# Mutational analysis of a minibinder against a halobacterial UspA protein

Target, a UspA-family nucleotide-binding protein from Halobacteria: MSPRSTQPRSSFEDSPVDDPDRVPTVETVLVPVDGSDESTRAVEYAIAIADRYDAGLEALYVLGEEVVRAIEQERIEGDAVAENNRAYLQTIEEMATDRDVPVSTMIAYGFSTQRKTQHPGSVVLDVAEENDADFLVIPREPQTDEPDVLEKAAEYTLLYASQPVLSV

Starting minibinder, 86 residues: SEEILEFLQFVIELYEKALSGEITPSKFKIKMMRLLKKGRKLLQPENEKEKKKLKEAFEAVKKSLDSPEEYKKTLEKIKKILKELQ

Modelled complex:
Amino acid sequence: MSPRSTQPRSSFEDSPVDDPDRVPTVETVLVPVDGSDESTRAVEYAIAIADRYDAGLEALYVLGEEVVRAIEQERIEGDAVAENNRAYLQTIEEMATDRDVPVSTMIAYGFSTQRKTQHPGSVVLDVAEENDADFLVIPREPQTDEPDVLEKAAEYTLLYASQPVLSV
Amino acid sequence: SEEILEFLQFVIELYEKALSGEITPSKFKIKMMRLLKKGRKLLQPENEKEKKKLKEAFEAVKKSLDSPEEYKKTLEKIKKILKELQ
């Protein structure tokens, strides 16, 4: 028989993160994606984890460096980029919904090619902090001579995340 | 029942946090979808009025999940449903 607490907890409350009796839980899984097969495979793992923990999924589309530069130089509009990526993001939403996993999708604009103050991976971690993501699933990209933005973000996340990270 | 009233209060609190900017629309969607999932599993309406009003609440909330411009209108509808069930 457990010790009596001062107040019964509502069935509708979230678990307190700093409860010392708490077993590890996961409430929000963040997965950065770029439309690649590797990032889609990472989404599959992220959904499995979110399903197991009764958690939600945040999918963060990470724009390529040339796309970001074009937006900053006003050669294309950011809203047009979001619309062009909608089909891929909708596929992610359908994958999660098929497993009854709450899902939200977002696009990262978080670095600037004109200001060299922000690494693409810091954008992933900033989004994770802003949205209280407590588990990260990152795609493992093939190492190449010219790593893309998502590969750079994955390496940065592995080095600096305070949350649990799964590299798949 | 008291569980339904409590559930609707948590729904109201999430809208208020989103409208005040305390949580982002993305975080609101995740938290609200998780709350709705719990509600579908746990709530048992005791009469036809509760059943109808709970259904109305679920449908209204689901429609707002991707539409922050609908948060205020939906919040007011949920407050009305809560008042009608008290």

The site has two parts. A loop near the target's N-terminus, from S10 to D14, presents F12 to binder helices 1 and 2. Beside it, binder helix 2 lies across the target strands bearing G56, E58, V103 and S104, a surface bordered by P102 and the acidic E27, D54, D100 and D132. All structures and outcomes described here are computed predictions, untested by experiment.

Each mutant is built on, and compared with, the working design, meaning the best sequence up to that point.

## E3→D, I30→M and K31→Q

Against the starting design, E3→D with I30→M and K31→Q likely loses heavily on binding. Originally, binder I30 rests on target G56, V103 and S104, K31 pairs with target D14, and E3 only grazes target F12. The mutant cannot be placed reliably on the target, so the cause is unresolved.

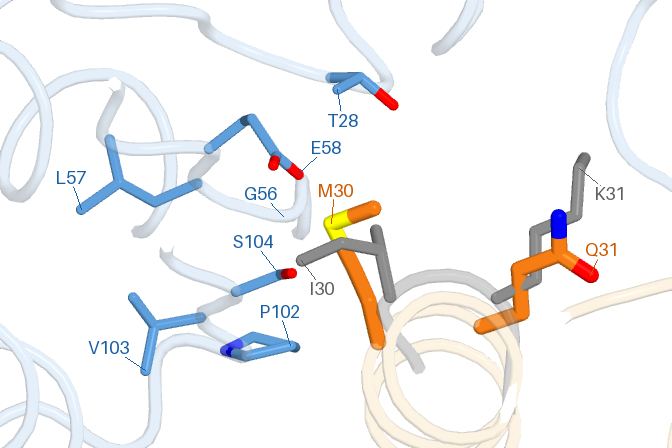
I30→M and K31→Q near target G56, V103 and S104, with old side chains gray, new ones orange and target residues blue. Only one of the repeated predictions is pictured each time, with dashes for its possible hydrogen bonds; the text counts only contacts that most of the models share.

## F7→W, K29→Y and L42→A

The mutant F7→W, K29→Y, L42→A shows a large predicted loss of affinity. Binder F7 and L42 previously met target F12, and K29 lay against target S104; no dependable complex emerges afterwards. Enlarging one neighbour of F12 while shrinking another may spoil its fit, although the tyrosine could equally be responsible.

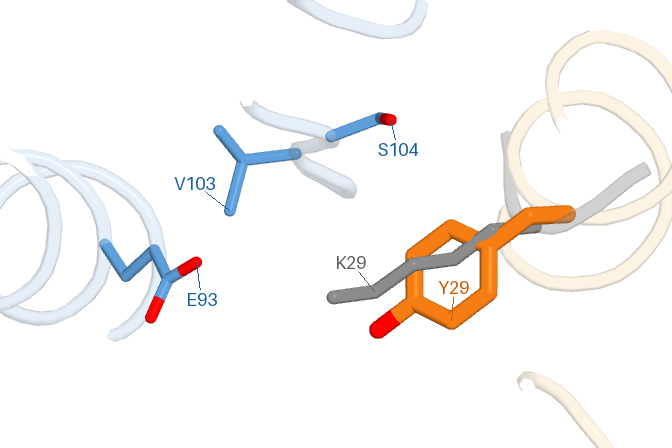
K29→Y beside target E93, V103 and S104.

## S26→H and M33→I

Applying S26→H and M33→I is predicted to yield a far looser binder. Binder S26 had hydrogen-bonded to target E58 and S104, while M33 covered target P102. The new binding geometry is uncertain, but histidine may be too bulky for the space the serine occupied.

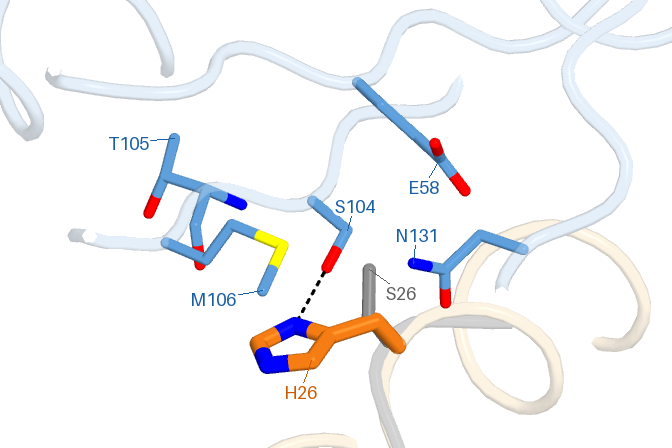
S26→H among target E58, S104, M106 and N131.

## K62→N

Against the working design, K62→N likely wins on binding, and it is carried forward. Neither lysine nor asparagine at this position in binder helix 3 touches the target consistently, so the contacts do not explain the gain.

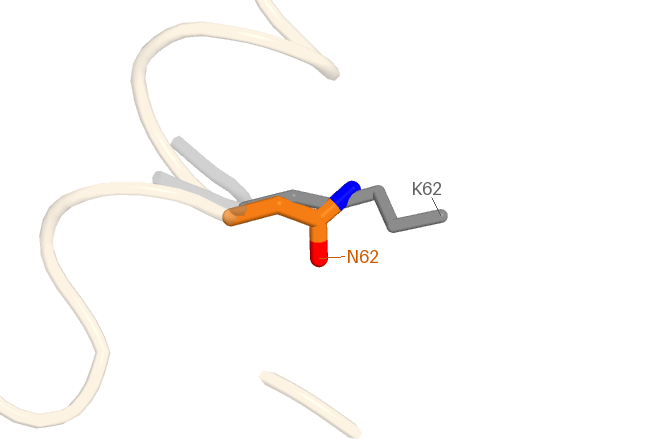
K62→N, with no target residue near enough to draw.

## E13→P, L14→I and K17→E

Together, E13→P, L14→I and K17→E bring a predicted affinity gain and join the working design. These positions in binder helix 1 have no lasting target contact before or after. Elsewhere, binder K38 acquires a salt bridge to target D14, suggesting an indirect effect that cannot be assigned to any one mutation.

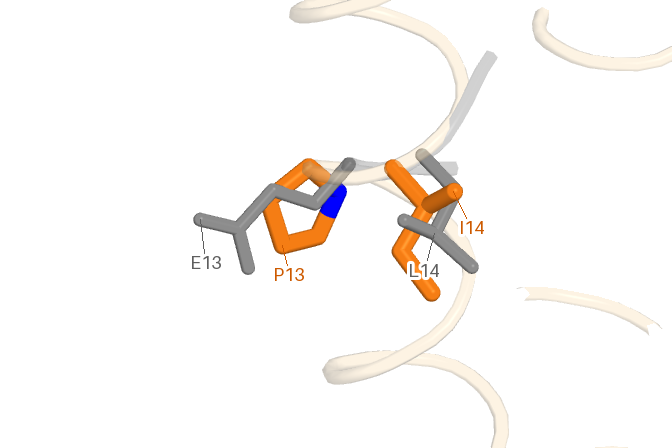
E13→P and L14→I, with no target residue in drawing range.

## F10→Y and K37→H

Introducing F10→Y and K37→H is expected to loosen binding greatly. Binder F10 had nestled against target S10, F12 and E13, while K37 paired with target D54 and hydrogen-bonded to the D100 backbone. The mutant has no trustworthy placement. The added hydroxyl may crowd the loop, or the shorter, mostly neutral histidine may fail to replace lysine.

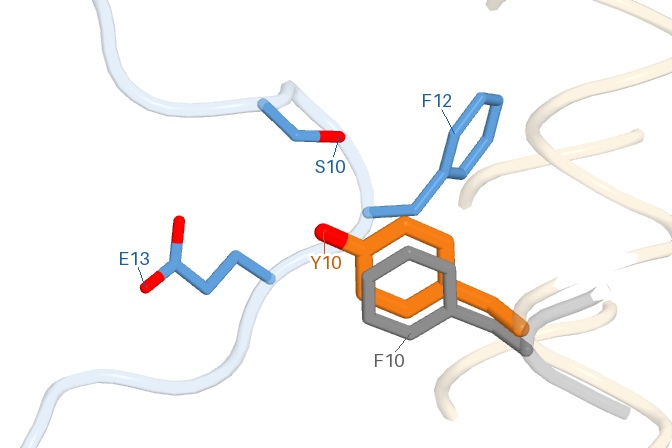
F10→Y beside target S10, F12 and E13.

## E6→L and T24→L

Compared with the working design, E6→L with T24→L likely loses on binding. The leucines keep contact with target F12 and E130, respectively, but give up hydrogen bonds to S10 and N131. Target N131 bonds instead to binder S26 and the K27 backbone, and S26 releases target E58 and S104. This rearranged polar network may be a poorer one.

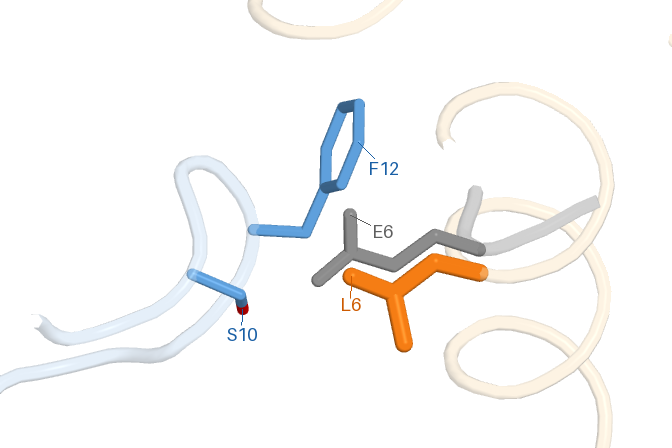
E6→L next to target S10 and F12.

## E6→D and K27→M

For E6→D with K27→M, the prediction is a loss of affinity. The shorter D6 still bonds to target S10 but no longer reaches F12. M27 touches target N131 and D132 without lysine's salt bridge to D132, and binder R34 loses its bridge to target E27. Reduced charge pairing and reduced packing are both plausible causes.

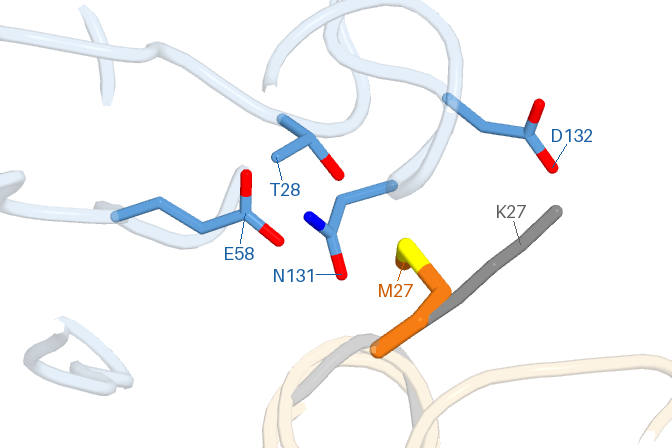
K27→M near target T28, E58, N131 and D132.

## K29→R, I30→T and K38→N

The mutations K29→R, I30→T and K38→N yield a binder modelled as much looser. Binder K29 and I30 had engaged the target strand at V103 and S104, and K38 had contacted target F12 and D14. No reliable arrangement replaces these contacts. A smaller, polar threonine may cover the strands poorly, though its effect is not isolated.

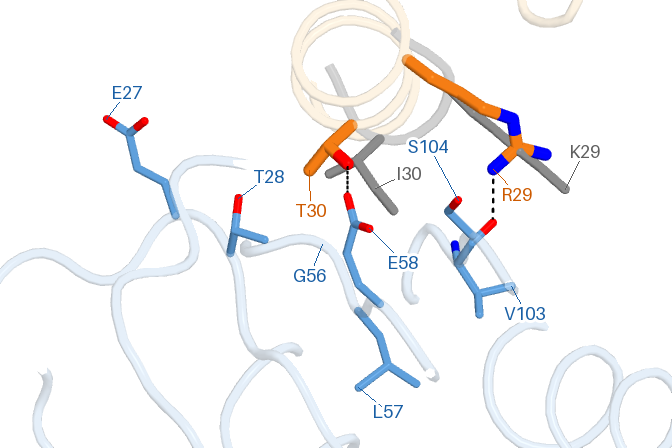
I30→T and K29→R with target G56, E58, V103 and S104.

## E6→D, F10→R and K37→P

Against the working design, E6→D, F10→R and K37→P likely lose on binding by a wide margin. Binder E6 and F10 formerly held target S10 and F12, and K37 held D54 and D100; where the mutant sits is unclear. Arginine replaces an aromatic ring with a charge, and proline may distort helix 2 as well as removing a salt bridge.

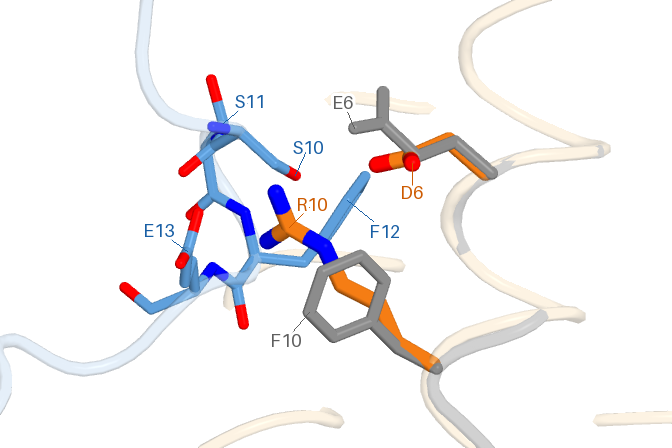
F10→R and E6→D, overlaid on the earlier design's pose, beside target S10, S11, F12 and E13.

## E6→V, I30→M and R34→M

Combining E6→V, I30→M and R34→M gives a large drop in predicted affinity. V6 loses the target loop. M34 touches target A55 and P102 but lacks arginine's bonds to D14, E27 and the D54 backbone, and binder T24 leaves target E130 and N131. M30 spreads onto target L57 and E58, and binder K41 pairs with target D54, but these additions apparently do not compensate.

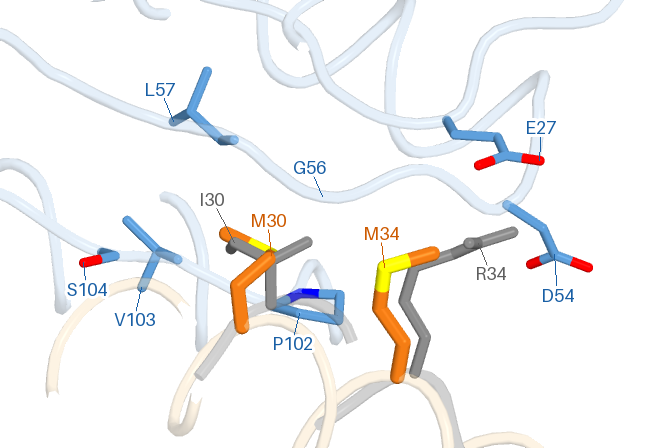
I30→M and R34→M among target E27, D54, G56, P102 and S104.

## K41→H and P45→S

Applied to the working design, K41→H and P45→S yield a predicted tighter binder, and both are kept. Neither position holds the target steadily in either form. Binder E3 gains contact with target F12 as L43 loses it, an exchange that does not clearly account for the improvement.

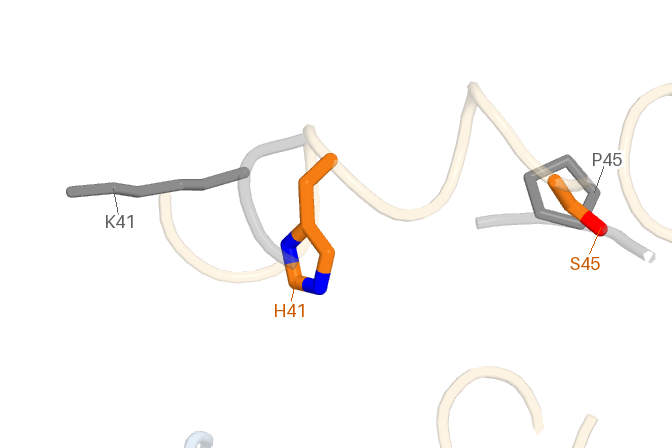
K41→H and P45→S, with no target residue close enough to show.

## E3→K, M33→H and G39→V

Relative to the working design, E3→K with M33→H and G39→V likely loses badly on binding. H33 still meets target P102, as methionine did. However, binder positions 3, 6 and 7 all let go of target F12, position 39 loses its marginal touch, and E6 no longer bonds to target S10. The valine's bulk or the reversed charge may displace the loop.

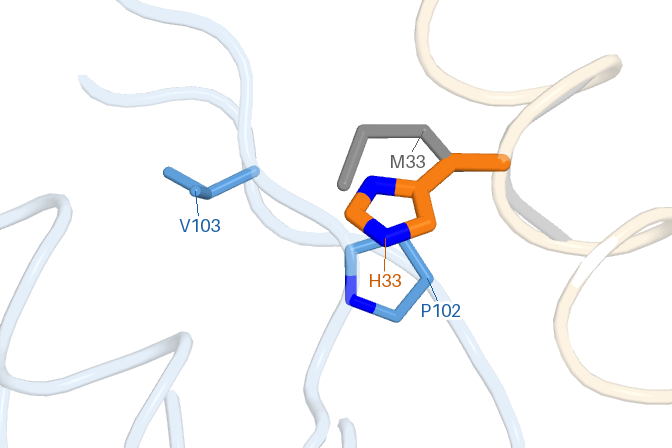
M33→H beside target P102 and V103.

## E70→L and T74→V

The mutant E70→L, T74→V shows roughly unchanged predicted affinity and is not adopted. Both positions lie in binder helix 4, without stable target contacts before or after. Binder K29 loses its hydrogen bond to the target V103 backbone, which suggests that this bond is dispensable.

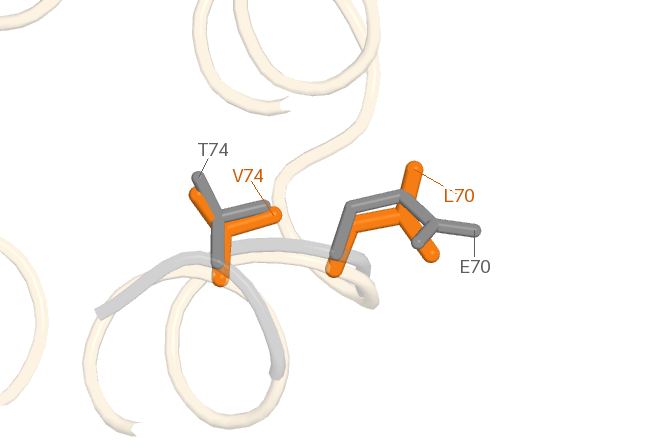
E70→L and T74→V, with no target residue near enough to appear.

## L36→M and K49→L

Introducing L36→M and K49→L is predicted to yield a binder about equivalent to the working design, which stays unchanged. Neither the old nor the new side chains, in binder helices 2 and 3, engage the target persistently, consistent with a neutral result.

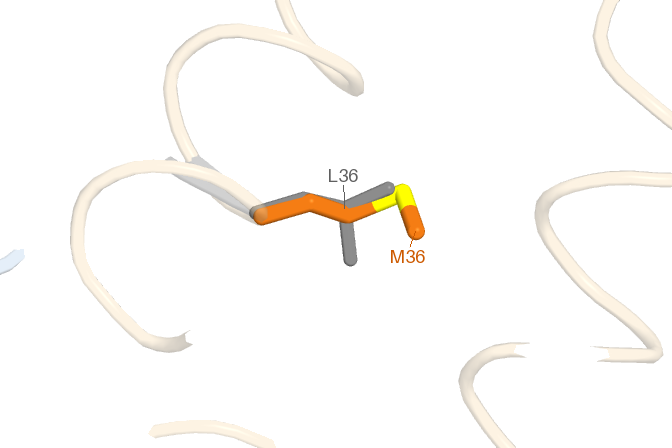
L36→M, with no target residue within drawing distance.

## R34→Q and K38→E

Against the working design, R34→Q with K38→E likely ties on binding, and is not retained. Q34 gives up salt bridges to target D14 and E27, but keeps P102 and hydrogen-bonds to both the backbone and side chain of D54. E38 leaves target F12 and D14 and sits near the like-charged D54, while binder E3 and E6 lose their loop contacts. New contacts from binder K29 to target E93, a salt bridge, and from M33 to target V103 may offset these losses.

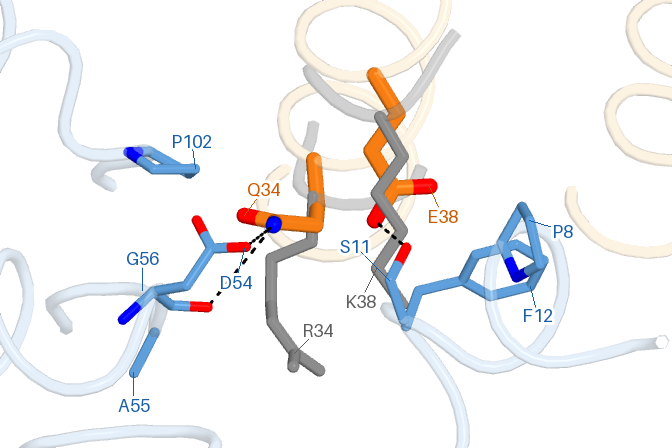
R34→Q and K38→E near target F12, D54, A55 and P102.

## K29→S

The single mutation K29→S produces a predicted affinity loss. Lysine lay along target S104 and bonded to the V103 backbone; serine maintains neither contact, and binder I30 also parts from target E58. Because the backbone bond disappeared earlier without evident cost, lost packing is the likelier explanation.

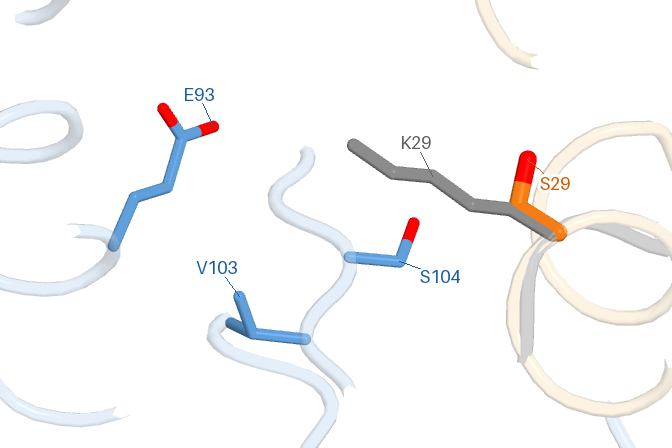
K29→S beside target E93, V103 and S104.

## The final design and what the target favors

The best design overall carries E13→P, L14→I, K17→E, K41→H, P45→S and K62→N, and is predicted to bind far better than the start, with a confidently modelled interface.

Final sequence: SEEILEFLQFVIPIYEEALSGEITPSKFKIKMMRLLKKGRHLLQSENEKEKKKLKEAFEAVNKSLDSPEEYKKTLEKIKKILKELQ

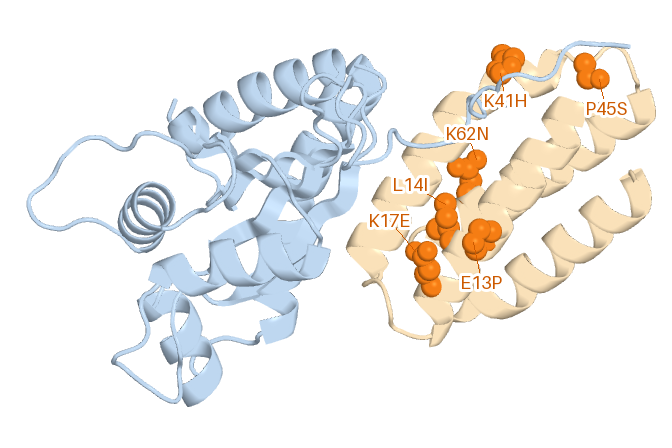
The final complex, with the target pale blue, the binder pale orange and side chains that differ from the start as orange spheres.

None of the retained mutations contacts the target steadily, so the predictions favor preserving the binding face while varying positions outside it. Around target F12, that face offers aromatic F7 and F10 and aliphatic L35, flanked by E3 and E6. Across the target strands, it offers a small hydrogen-bonding S26, a long K29, and hydrophobic I30 and M33. At the rim, polar T24 meets target N131, while binder K27, R34, K37, K38 and R40 pair with the target's acidic residues, although the positive charges at 34 and 38 appear replaceable together.

Among these positions only K29 is tested alone, so the other preferences remain inferences. Within that limit, the predictions favor keeping K29 long, leaving the shapes around target F12 and at binder positions 26 and 30 intact, and avoiding nonpolar replacements for the polar and charged residues at the rim.